# Shaping a minibinder against MOCS2B

The surface this binder covers on MOCS2B, from the blood flukes of the family Schistosomatidae, is built from strands flanked by helices and loops. It mixes aromatic side chains with charged ones. The binder is a helical miniprotein of 82 residues. All structures and outcomes here are computed predictions, untested by experiment.

Target sequence: MNAQYHTKISTEPIDCSSVFNLVRNASAGAISTFFGVTRKDDDDTNNKHGGVKALNYECYVKMAYAELEKIIQNSYKIWPSLIHVVVFHRHGLVPVGEISVAIAISSPHRKDSLEAVKFLIDSIKSHVPIWKKEIYEDGTSKWKRNRECFWQSEENKLGFINDYEIKSAK

Starting binder: FSYEPMTKEEILADLREVKATDKNANVRREIKAAIRIVERAEGELSEDAFQEVMDLLLSALKKASEKNAVYIILVAFYLAPY

Computed backbone of the complex, before any changes:
């Protein structure tokens, strides 16, 4: 049985049964998963717009597929025993309670697939050209800004306080 | 492709390349508007300016050439990472 991977970027709701079935294998003793789900944001005590109703995902699809392929190939290099890898990402409107991203990885034993799932979601967030906009109950919307974004001169570039870690695939 | 910190001057250089070279008039118009907002900022973009710049960049991205899309993506990803 050859290792296979499957990627899909679509506006259609993610079919979790399909995700699970694509990674099943007689040699897999573990299937590890991650599901990103739109939640109602309740950390905004001054939210005059109401709660989050949905996220709207913008995606540059061609480059997103290319980056996903690179990330998945790197995961097989780090964990050669991985069997199947599935990454489905929805774009467009994803209402509260619905899934925006599904990752499933099968492996003979749990350690490799658990570690690989974390690697994949972290790498997707740092490399794949996807942006999310919060849509509120009152119909207004906002992009979430980089809280580290501030203008730098060339002389101040080294003094940038980096709360972001860009993790390369290893 | 990966997230990288950018200075104001680097942001403007990338956007000016798009404005100068993209064949789509709507892309050039939207990027010109984004350049004006960034140029006028005295430090951090205000919340309203940030929101307007992001709307302009991602609208332009849908129509830009593949070459120019890279410049727009780098700026948008720096301003509003995933």
């Amino acid at each position: 049985m050859n290792a296979q991977y499957h990627t899909k970027i679509s506006t259609e709701p993610i079919d979790c049964s399909s995700v699970f079935n694509l990674v099943r294998n007689a040699s897999a003793g573990a299937i590890s998963t991650f599901f990103g789900v739109t939640r109602k944001d309740d950390d905004d005590t001054n939210n005059k717009h109401g709660g989050v109703k949905a996220l709207n995902y913008e995606c540059y699809v061609k480059m997103a597929y290319a980056e996903l392929e690179k990330i998945i190939q790197n995961s097989y290099k780090i964990w050669p025993s991985l069997i199947h890898v599935v990454v489905f990402h929805r774009h467009g409107l994803v209402p509260v309670g619905e899934i925006s991203v599904a990752i499933a990885i099968s492996s003979p034993h749990r350690k490799d697939s658990l570690e690989a799932v974390k690697f994949l979601i972290d790498s997707i967030k740092s490399h794949v050209p996807i942006w999310k906009k919060e849509i509120y109950e009152d119909g207004t919307s906002k992009w979430k800004r980089n809280r580290e974004c501030f203008w730098q001169s060339e002389e101040n570039k080294l003094g940038f306080i980096n709360d972001y870690e860009i993790k390369s695939a290893k | 492709f990966s997230y990288e910190p950018m200075t104001k001057e680097e942001i403007l250089a990338d956007l000016r390349e798009v404005k100068a070279t993209d064949k789509n008039a709507n892309v050039r118009r939207e990027i010109k508007a984004a350049i004006r907002i960034v140029e006028r900022a005295e430090g951090e973009l205000s919340e309203d300016a940030f929101q307007e710049v992001m709307d302009l960049l991602l609208s332009a991205l849908k129509k830009a050439s593949e070459k120019n899309a890279v410049y727009i993506i780098l700026v948008a990803f720096y301003l509003a990472p995933y």

Each mutant is made from, and compared with, the best design so far, called the template. Swaps always refer to the binder.

## D55T, L58Q, A69S and L79D

Do D55T, L58Q, A69S and L79D make the binder stick better?

Result: No, predicted binding is far worse, and the starting design remains the template.

In the template's third helix, Asp55 forms a salt bridge with target Lys133 and a hydrogen bond to target Trp143, while Leu58 lies against target Glu58, Trp131 and Trp143. In the fourth helix, Ala69 meets target Tyr60, and Leu79 pairs backbones with target Asn146. The mutant cannot be placed reliably, so its contacts are unknown. Making three nonpolar positions polar while removing a salt bridge plausibly costs too much.

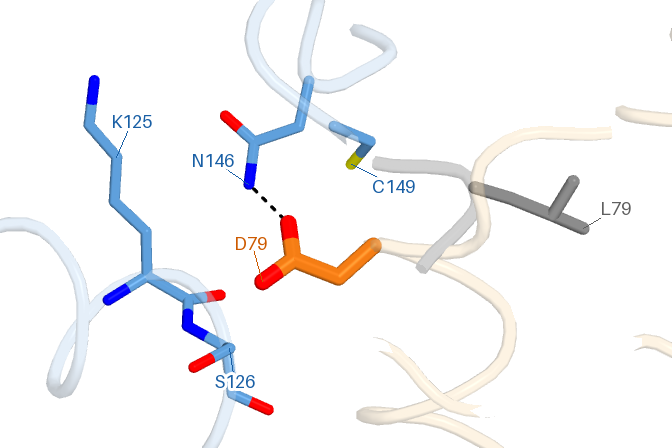
L79D near target Lys125, Ser126, Asn146 and Cys149, with the old side chain gray, the new one orange and target residues blue. Dashes in these pictures mark polar contacts in a single prediction; the text goes by what most predictions agree on, which may be fewer bonds.

## F1N, S2N, Y3D and F50D

Are F1N, S2N, Y3D and F50D tolerated without loss of affinity?

Result: No, predicted affinity falls, and the template stands.

At the binder's N-terminus, Phe1 covers target Met63, Glu67 and His127, Ser2 grazes the surface, and Tyr3 reaches target Asn146 and Tyr164. Neither new asparagine holds a contact, and Asp3 only brushes target Gln152. In the third helix, Asp50 gains a salt bridge to target Arg145 but gives up the phenylalanine's packing with target Trp143 and Lys144. The binder shifts, and losing three aromatic rings may outweigh the new charge pairing.

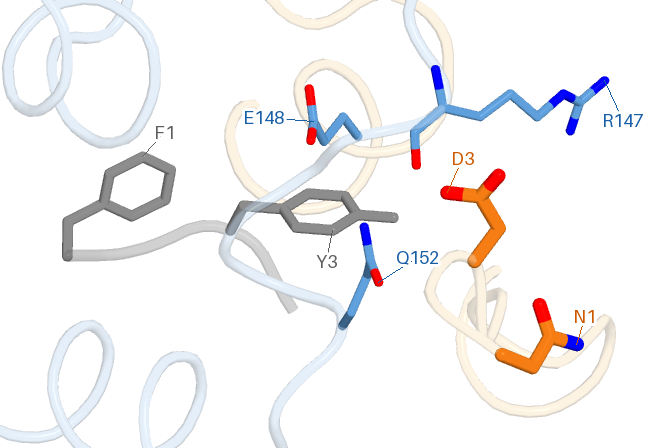
Y3D and F1N with target Arg147, Glu148 and Gln152, the old binder overlaid on the new pose.

## F77M

Would dropping F77M from the panel mean missing a better binder?

Result: Yes, it is predicted to bind better, and this mutant becomes the template.

Phe77, in the binder's fourth helix, rests on target Ser126 and Trp131. Met77 keeps Trp131 and meets target His127 instead, while binder Val70 gains contact with target Met63. The improvement belongs to this single swap, perhaps because a flexible nonpolar chain follows the surface better than a rigid ring.

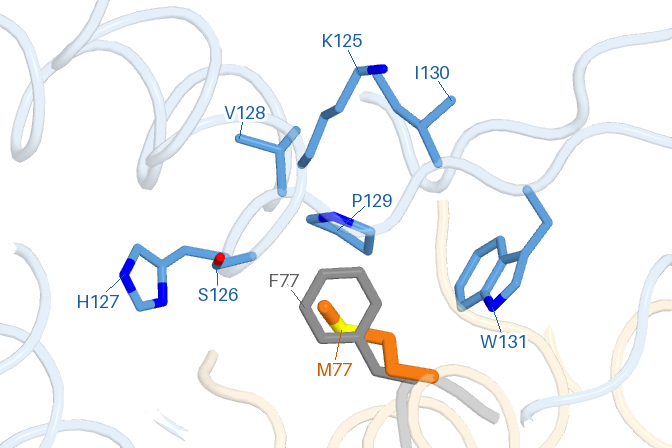
F77M beside the target stretch from Lys125 to Trp131.

## M77F and Y82N

How does binding shift, if at all, with M77F and Y82N?

Result: Predicted binding shifts downward, so neither swap is kept.

The binder's C-terminal Tyr82 nestles among target Tyr57, His89, Ile124, Lys125, Ile130 and Lys132, hydrogen bonding to His89. The smaller Asn82 retains only Lys125. Binder Phe77 still meets target His127 and Trp131 and adds Val128. Vacating the tyrosine's pocket probably hurts, but the mutant also undoes the favorable F77M, so the two effects cannot be separated.

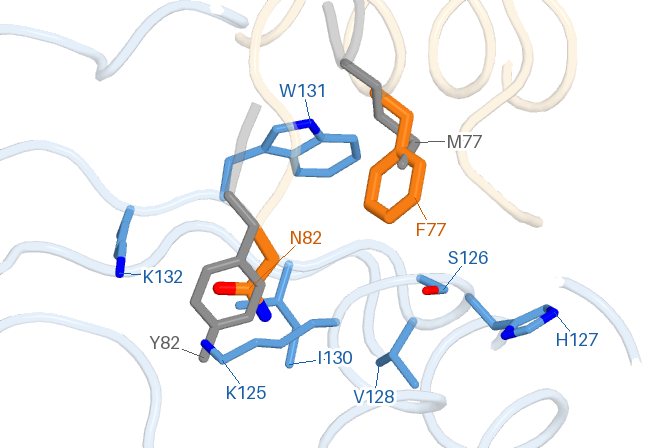
Y82N and M77F with target Lys125, His127, Val128, Ile130, Trp131 and Lys132.

## E44D, L74I, A76I and Y82F

Would you expect E44D, L74I, A76I and Y82F to help the binder engage its target?

Result: No, they are predicted to hinder it severely. The template is unchanged.

Binder Phe82 stays in the pocket but lacks the hydroxyl that bonds to target His89. In the fourth helix, Ile76 touches target Trp131 without the backbone hydrogen bond that Ala76 makes, suggesting that bulk prevents a close approach. Loop residue 44 trades a salt bridge with target Arg147 for contacts with target Phe150. Binder position 74 has no lasting contact in either form.

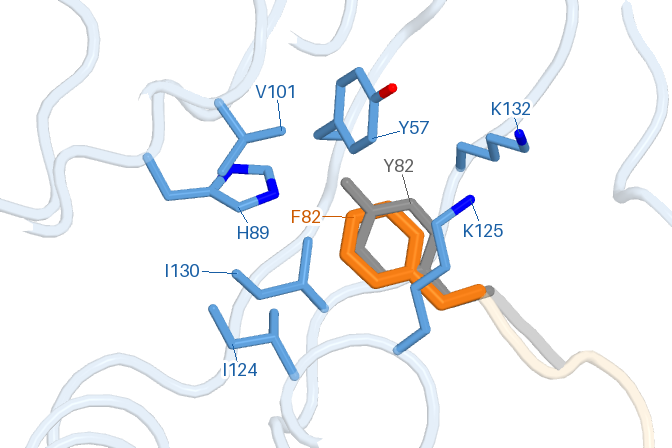
Y82F among target Tyr57, His89, Ile124, Lys125 and Ile130.

## Y78H and Y82E

Suppose Y78H and Y82E are introduced. What happens to binding?

Result: It is expected to weaken, and the template stays.

His78, in the binder's fourth helix, preserves the tyrosine's backbone hydrogen bond to target Asn146. Binder Glu82 still bonds to target His89 and touches Tyr57 and Lys125, but loses Ile124, Ile130 and Lys132, and the binder moves. A bond to His89 may therefore be insufficient when a charged group replaces the ring in this partly nonpolar pocket, though Y78H could also contribute.

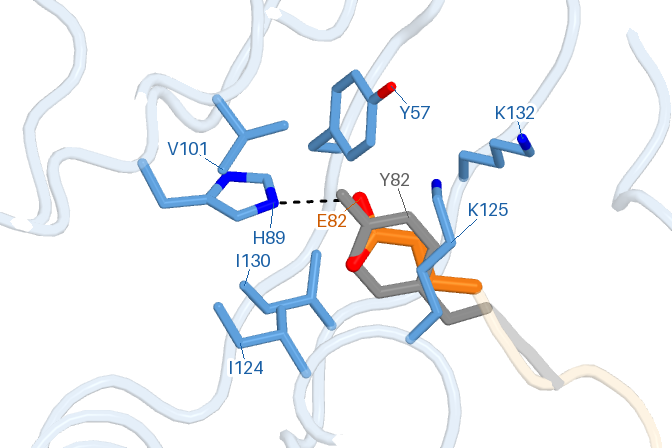
Y82E among target Tyr57, His89, Ile124, Lys125 and Ile130.

## Q51N and A80S

Do Q51N and A80S give the binder a better hold?

Result: Yes, predicted binding improves, and both join F77M in the template.

In the third helix, the shorter Asn51 keeps the glutamine's packing and hydrogen bond with target Trp143, while releasing target Lys142. In the binder's tail, Ala80 only skims the target, whereas Ser80 hydrogen bonds to the backbone of target Lys144. The backbone of binder Tyr82 now bonds to Lys144 too, although its contacts with target Tyr57 and Lys132 lapse. A better secured tail is a plausible explanation, but neither swap is tested alone.

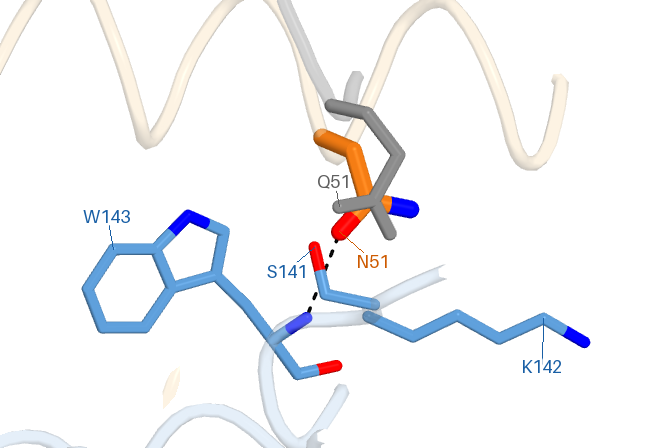
Q51N beside target Ser141, Lys142 and Trp143.

## D14N and F50H

Can the binder take D14N and F50H without losing affinity?

Result: Yes, predicted affinity is about unchanged. The template is retained without them.

Position 14, in the binder's first helix, has no stable target contact before or after. His50 lies against target Trp143 and Arg145, as Phe50 does, but no longer against Lys144. Binder Glu47 switches its salt bridge from target Arg145 to Lys142, and binder Glu44 takes over Arg145. A more polar ring appears adequate here.

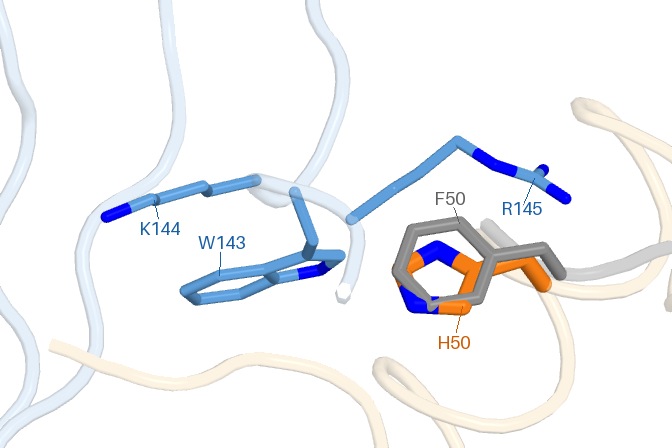
F50H beside target Trp143, Lys144 and Arg145.

## Y3Q, F50H, L58I and L61V

Would passing over Y3Q, F50H, L58I and L61V mean missing a better binder?

Result: Yes, modelled binding is stronger, and all four enter the template.

In the third helix, Ile58 keeps the leucine's contacts with target Glu58, Trp131 and Trp143, while the smaller Val61 keeps target Tyr60 and loses Trp131. His50 again lies on target Trp143 and Arg145, now with a hydrogen bond to the Lys144 backbone. Binder Gln3 gives up the tyrosine's bonds to target Ser126 and Asn146. The contacts do not clearly explain the gain. Since F50H changes little alongside D14N, the other swaps or their combination probably matter.

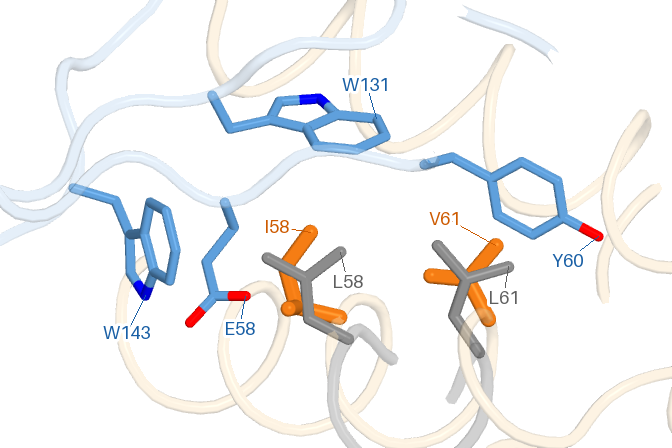
L58I and L61V with target Glu58, Tyr60, Trp131 and Trp143.

## F1D, L45I, A76E and Y82F

Which way, if any, does binding move with F1D, L45I, A76E and Y82F?

Result: Predicted binding moves sharply downward, and the template holds.

Binder Phe1 lies on target Met63, Glu67 and Pro129, and Ala76 on target Trp131, but neither acidic replacement keeps a contact. Loop residue Leu45 touches target Trp151 and bonds to Arg145, which Ile45 merely grazes. Phe82 leaves the pocket for a backbone bond to target Arg145. The whole binder sits differently, possibly because charges are poorly suited to two nonpolar contact sites.

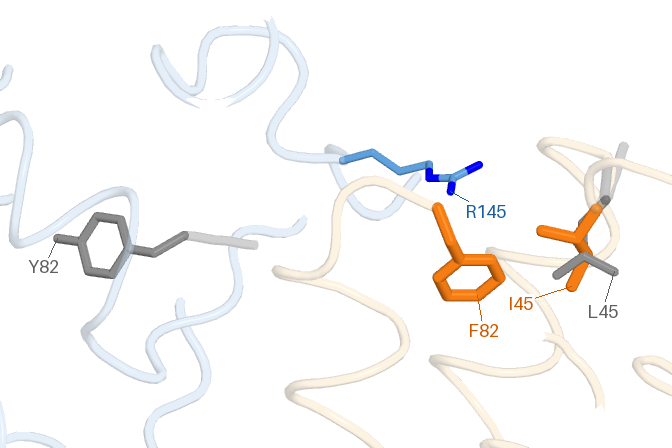
Y82F and L45I with target Arg145, the old binder overlaid on the new pose.

## I11L, G43S, D55L and Y82I

Should I11L, G43S, D55L and Y82I help engagement?

Result: No, computed engagement is much poorer, and none is carried forward.

Binder Leu55 cannot reproduce the aspartate's salt bridge to target Lys133 or its hydrogen bond to Trp143. Ile82 occupies the pocket without bonding to target His89. In the first helix, Leu11 scarcely reaches target Trp151, on which Ile11 rests, while loop residue Ser43 keeps a backbone bond to that tryptophan. Extra nonpolar surface seems a poor substitute for well-placed polar partners.

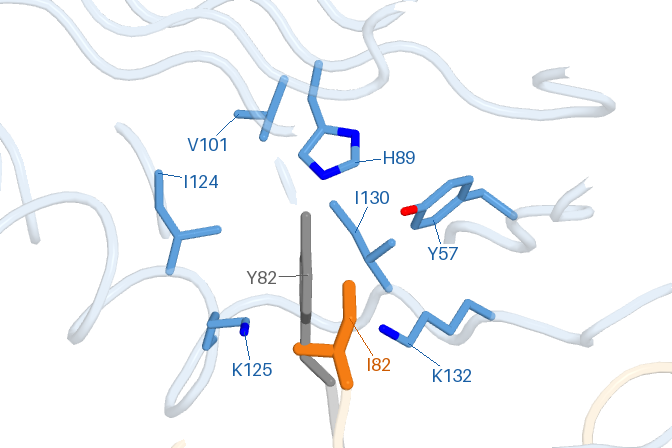
Y82I among target Tyr57, His89, Lys125, Ile130 and Lys132.

## F1Y, G43T, S80T and Y82F

Suppose the binder carries F1Y, G43T, S80T and Y82F. What becomes of binding?

Result: It is predicted to weaken greatly, leaving the template in place.

Binder Tyr1 loses the phenylalanine's packing and only brushes target His127. Thr80 leans on target Trp131 and Trp143 but loses the serine's bond to Lys144. Phe82 fills the pocket without bonding to target His89 or Lys144, while Thr43 maintains backbone bonding to target Trp151. Loosening both ends of the binder may account for the decline.

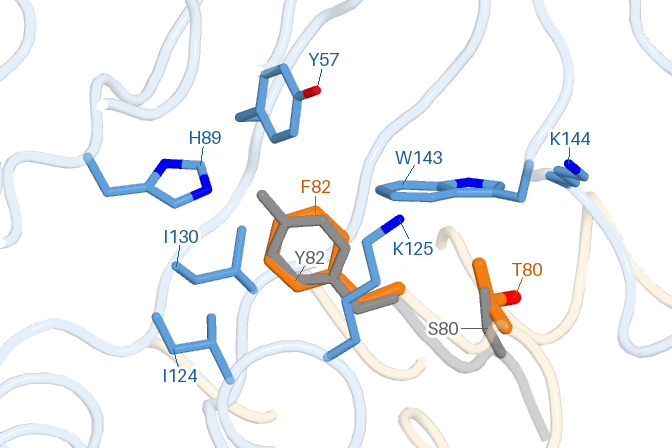
Y82F and S80T with target Tyr57, His89, Lys125, Ile130, Trp143 and Lys144.

## E44D

Does E44D make the binder stick better?

Result: No, predicted binding stays roughly where it is, and the template keeps Glu44.

Shortening this binder loop residue replaces a salt bridge to target Arg145 with a contact to target Gln152. Binder His50 also loses its hydrogen bond to target Lys144. Either these interactions contribute little, or the new contacts make up for them.

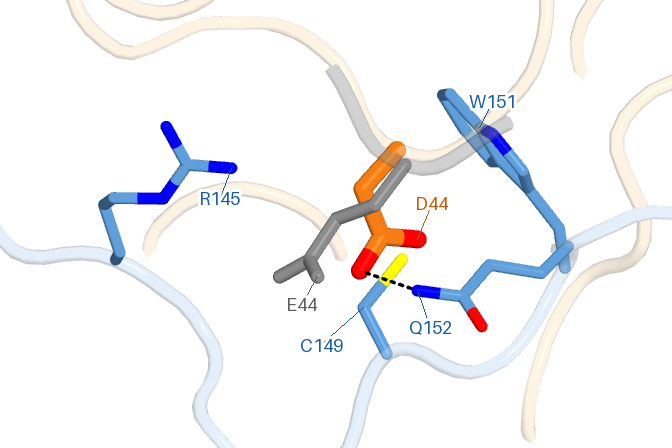
E44D with target Arg145, Cys149, Trp151 and Gln152.

## E42R

Is E42R tolerated without loss of affinity?

Result: Yes, computed affinity is about the same, and the template keeps Glu42.

Neither side chain at this binder loop position settles against the target, which probably explains why reversing the charge matters so little. Neighboring Gly43 loses its backbone bond to target Trp151 at no evident cost.

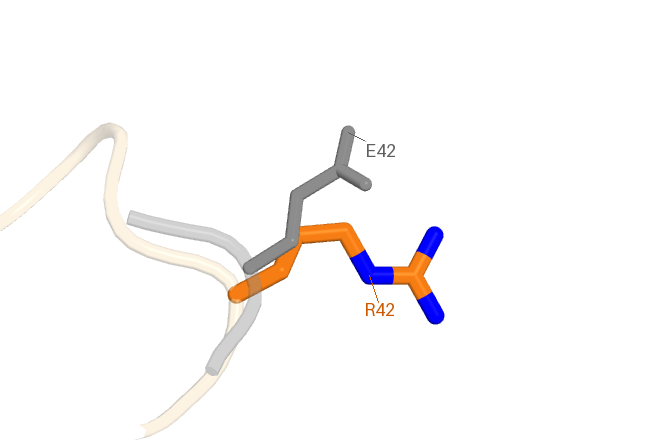
E42R, with no target residue near enough to be drawn.

## M54W and L79M

Would leaving out M54W and L79M mean missing a better binder?

Result: No, predicted binding declines steeply, and both are dropped.

In the third helix, Met54 touches target Trp131 and Trp143. Trp54 reaches the same pair, but the binder shifts, and Met79 lacks the leucine's backbone pairing with target Asn146. Binder Phe1 also loses its bond to target His127, and Val38 its contact with target Trp151. The bulky ring may push the binder out of position, although L79M could share responsibility.

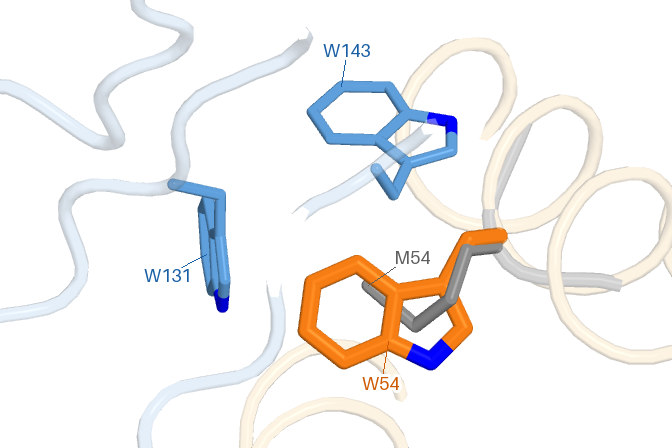
M54W with target Trp131 and Trp143, the old binder overlaid on the new pose.

## The best design

The final template carries Y3Q, F50H, Q51N, L58I, L61V, F77M and A80S, and is predicted to bind far better than the starting design.

Final binder: FSQEPMTKEEILADLREVKATDKNANVRREIKAAIRIVERAEGELSEDAHNEVMDLLISAVKKASEKNAVYIILVAMYLSPY

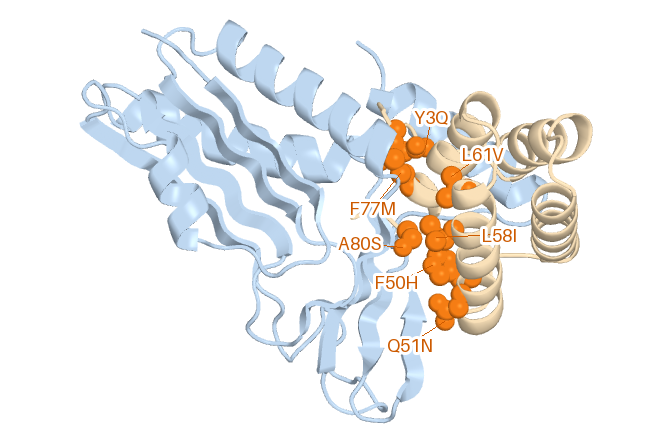
The whole final complex, with the target pale blue, the binder pale orange and side chains that differ from the start as orange spheres.

## What this target wants from a binder

The predictions favor moderately sized nonpolar side chains over target Tyr60, Trp131 and Trp143, supplied by binder Met54, Ile58, Val61, Ile73 and Met77, with a small Ala76 close in. Methionine over phenylalanine at 77 is the only gain traced to a single swap. At the edges, binder Phe1 covers target Met63, while Ile11, Val38 and Leu45 gather around target Trp151.

Around this core, the favored design has specific polar partners: Asp55 for target Lys133 and Trp143, and Asn51 and Ser80 for the target backbone at Trp143 and Lys144. Binder position 50 accepts either a histidine or a phenylalanine ring. Tyr82 offers both a ring for its pocket and a hydroxyl for target His89. Every mutant replacing it fares worse, though always with other swaps present.

With the same caution about grouped swaps, the predictions argue against replacing binder Phe1, Asp55 or Tyr82, enlarging positions 54 or 76, and putting polar or charged groups into the nonpolar core. The swaps tried alone at loop positions 42 and 44 make little difference to predicted binding.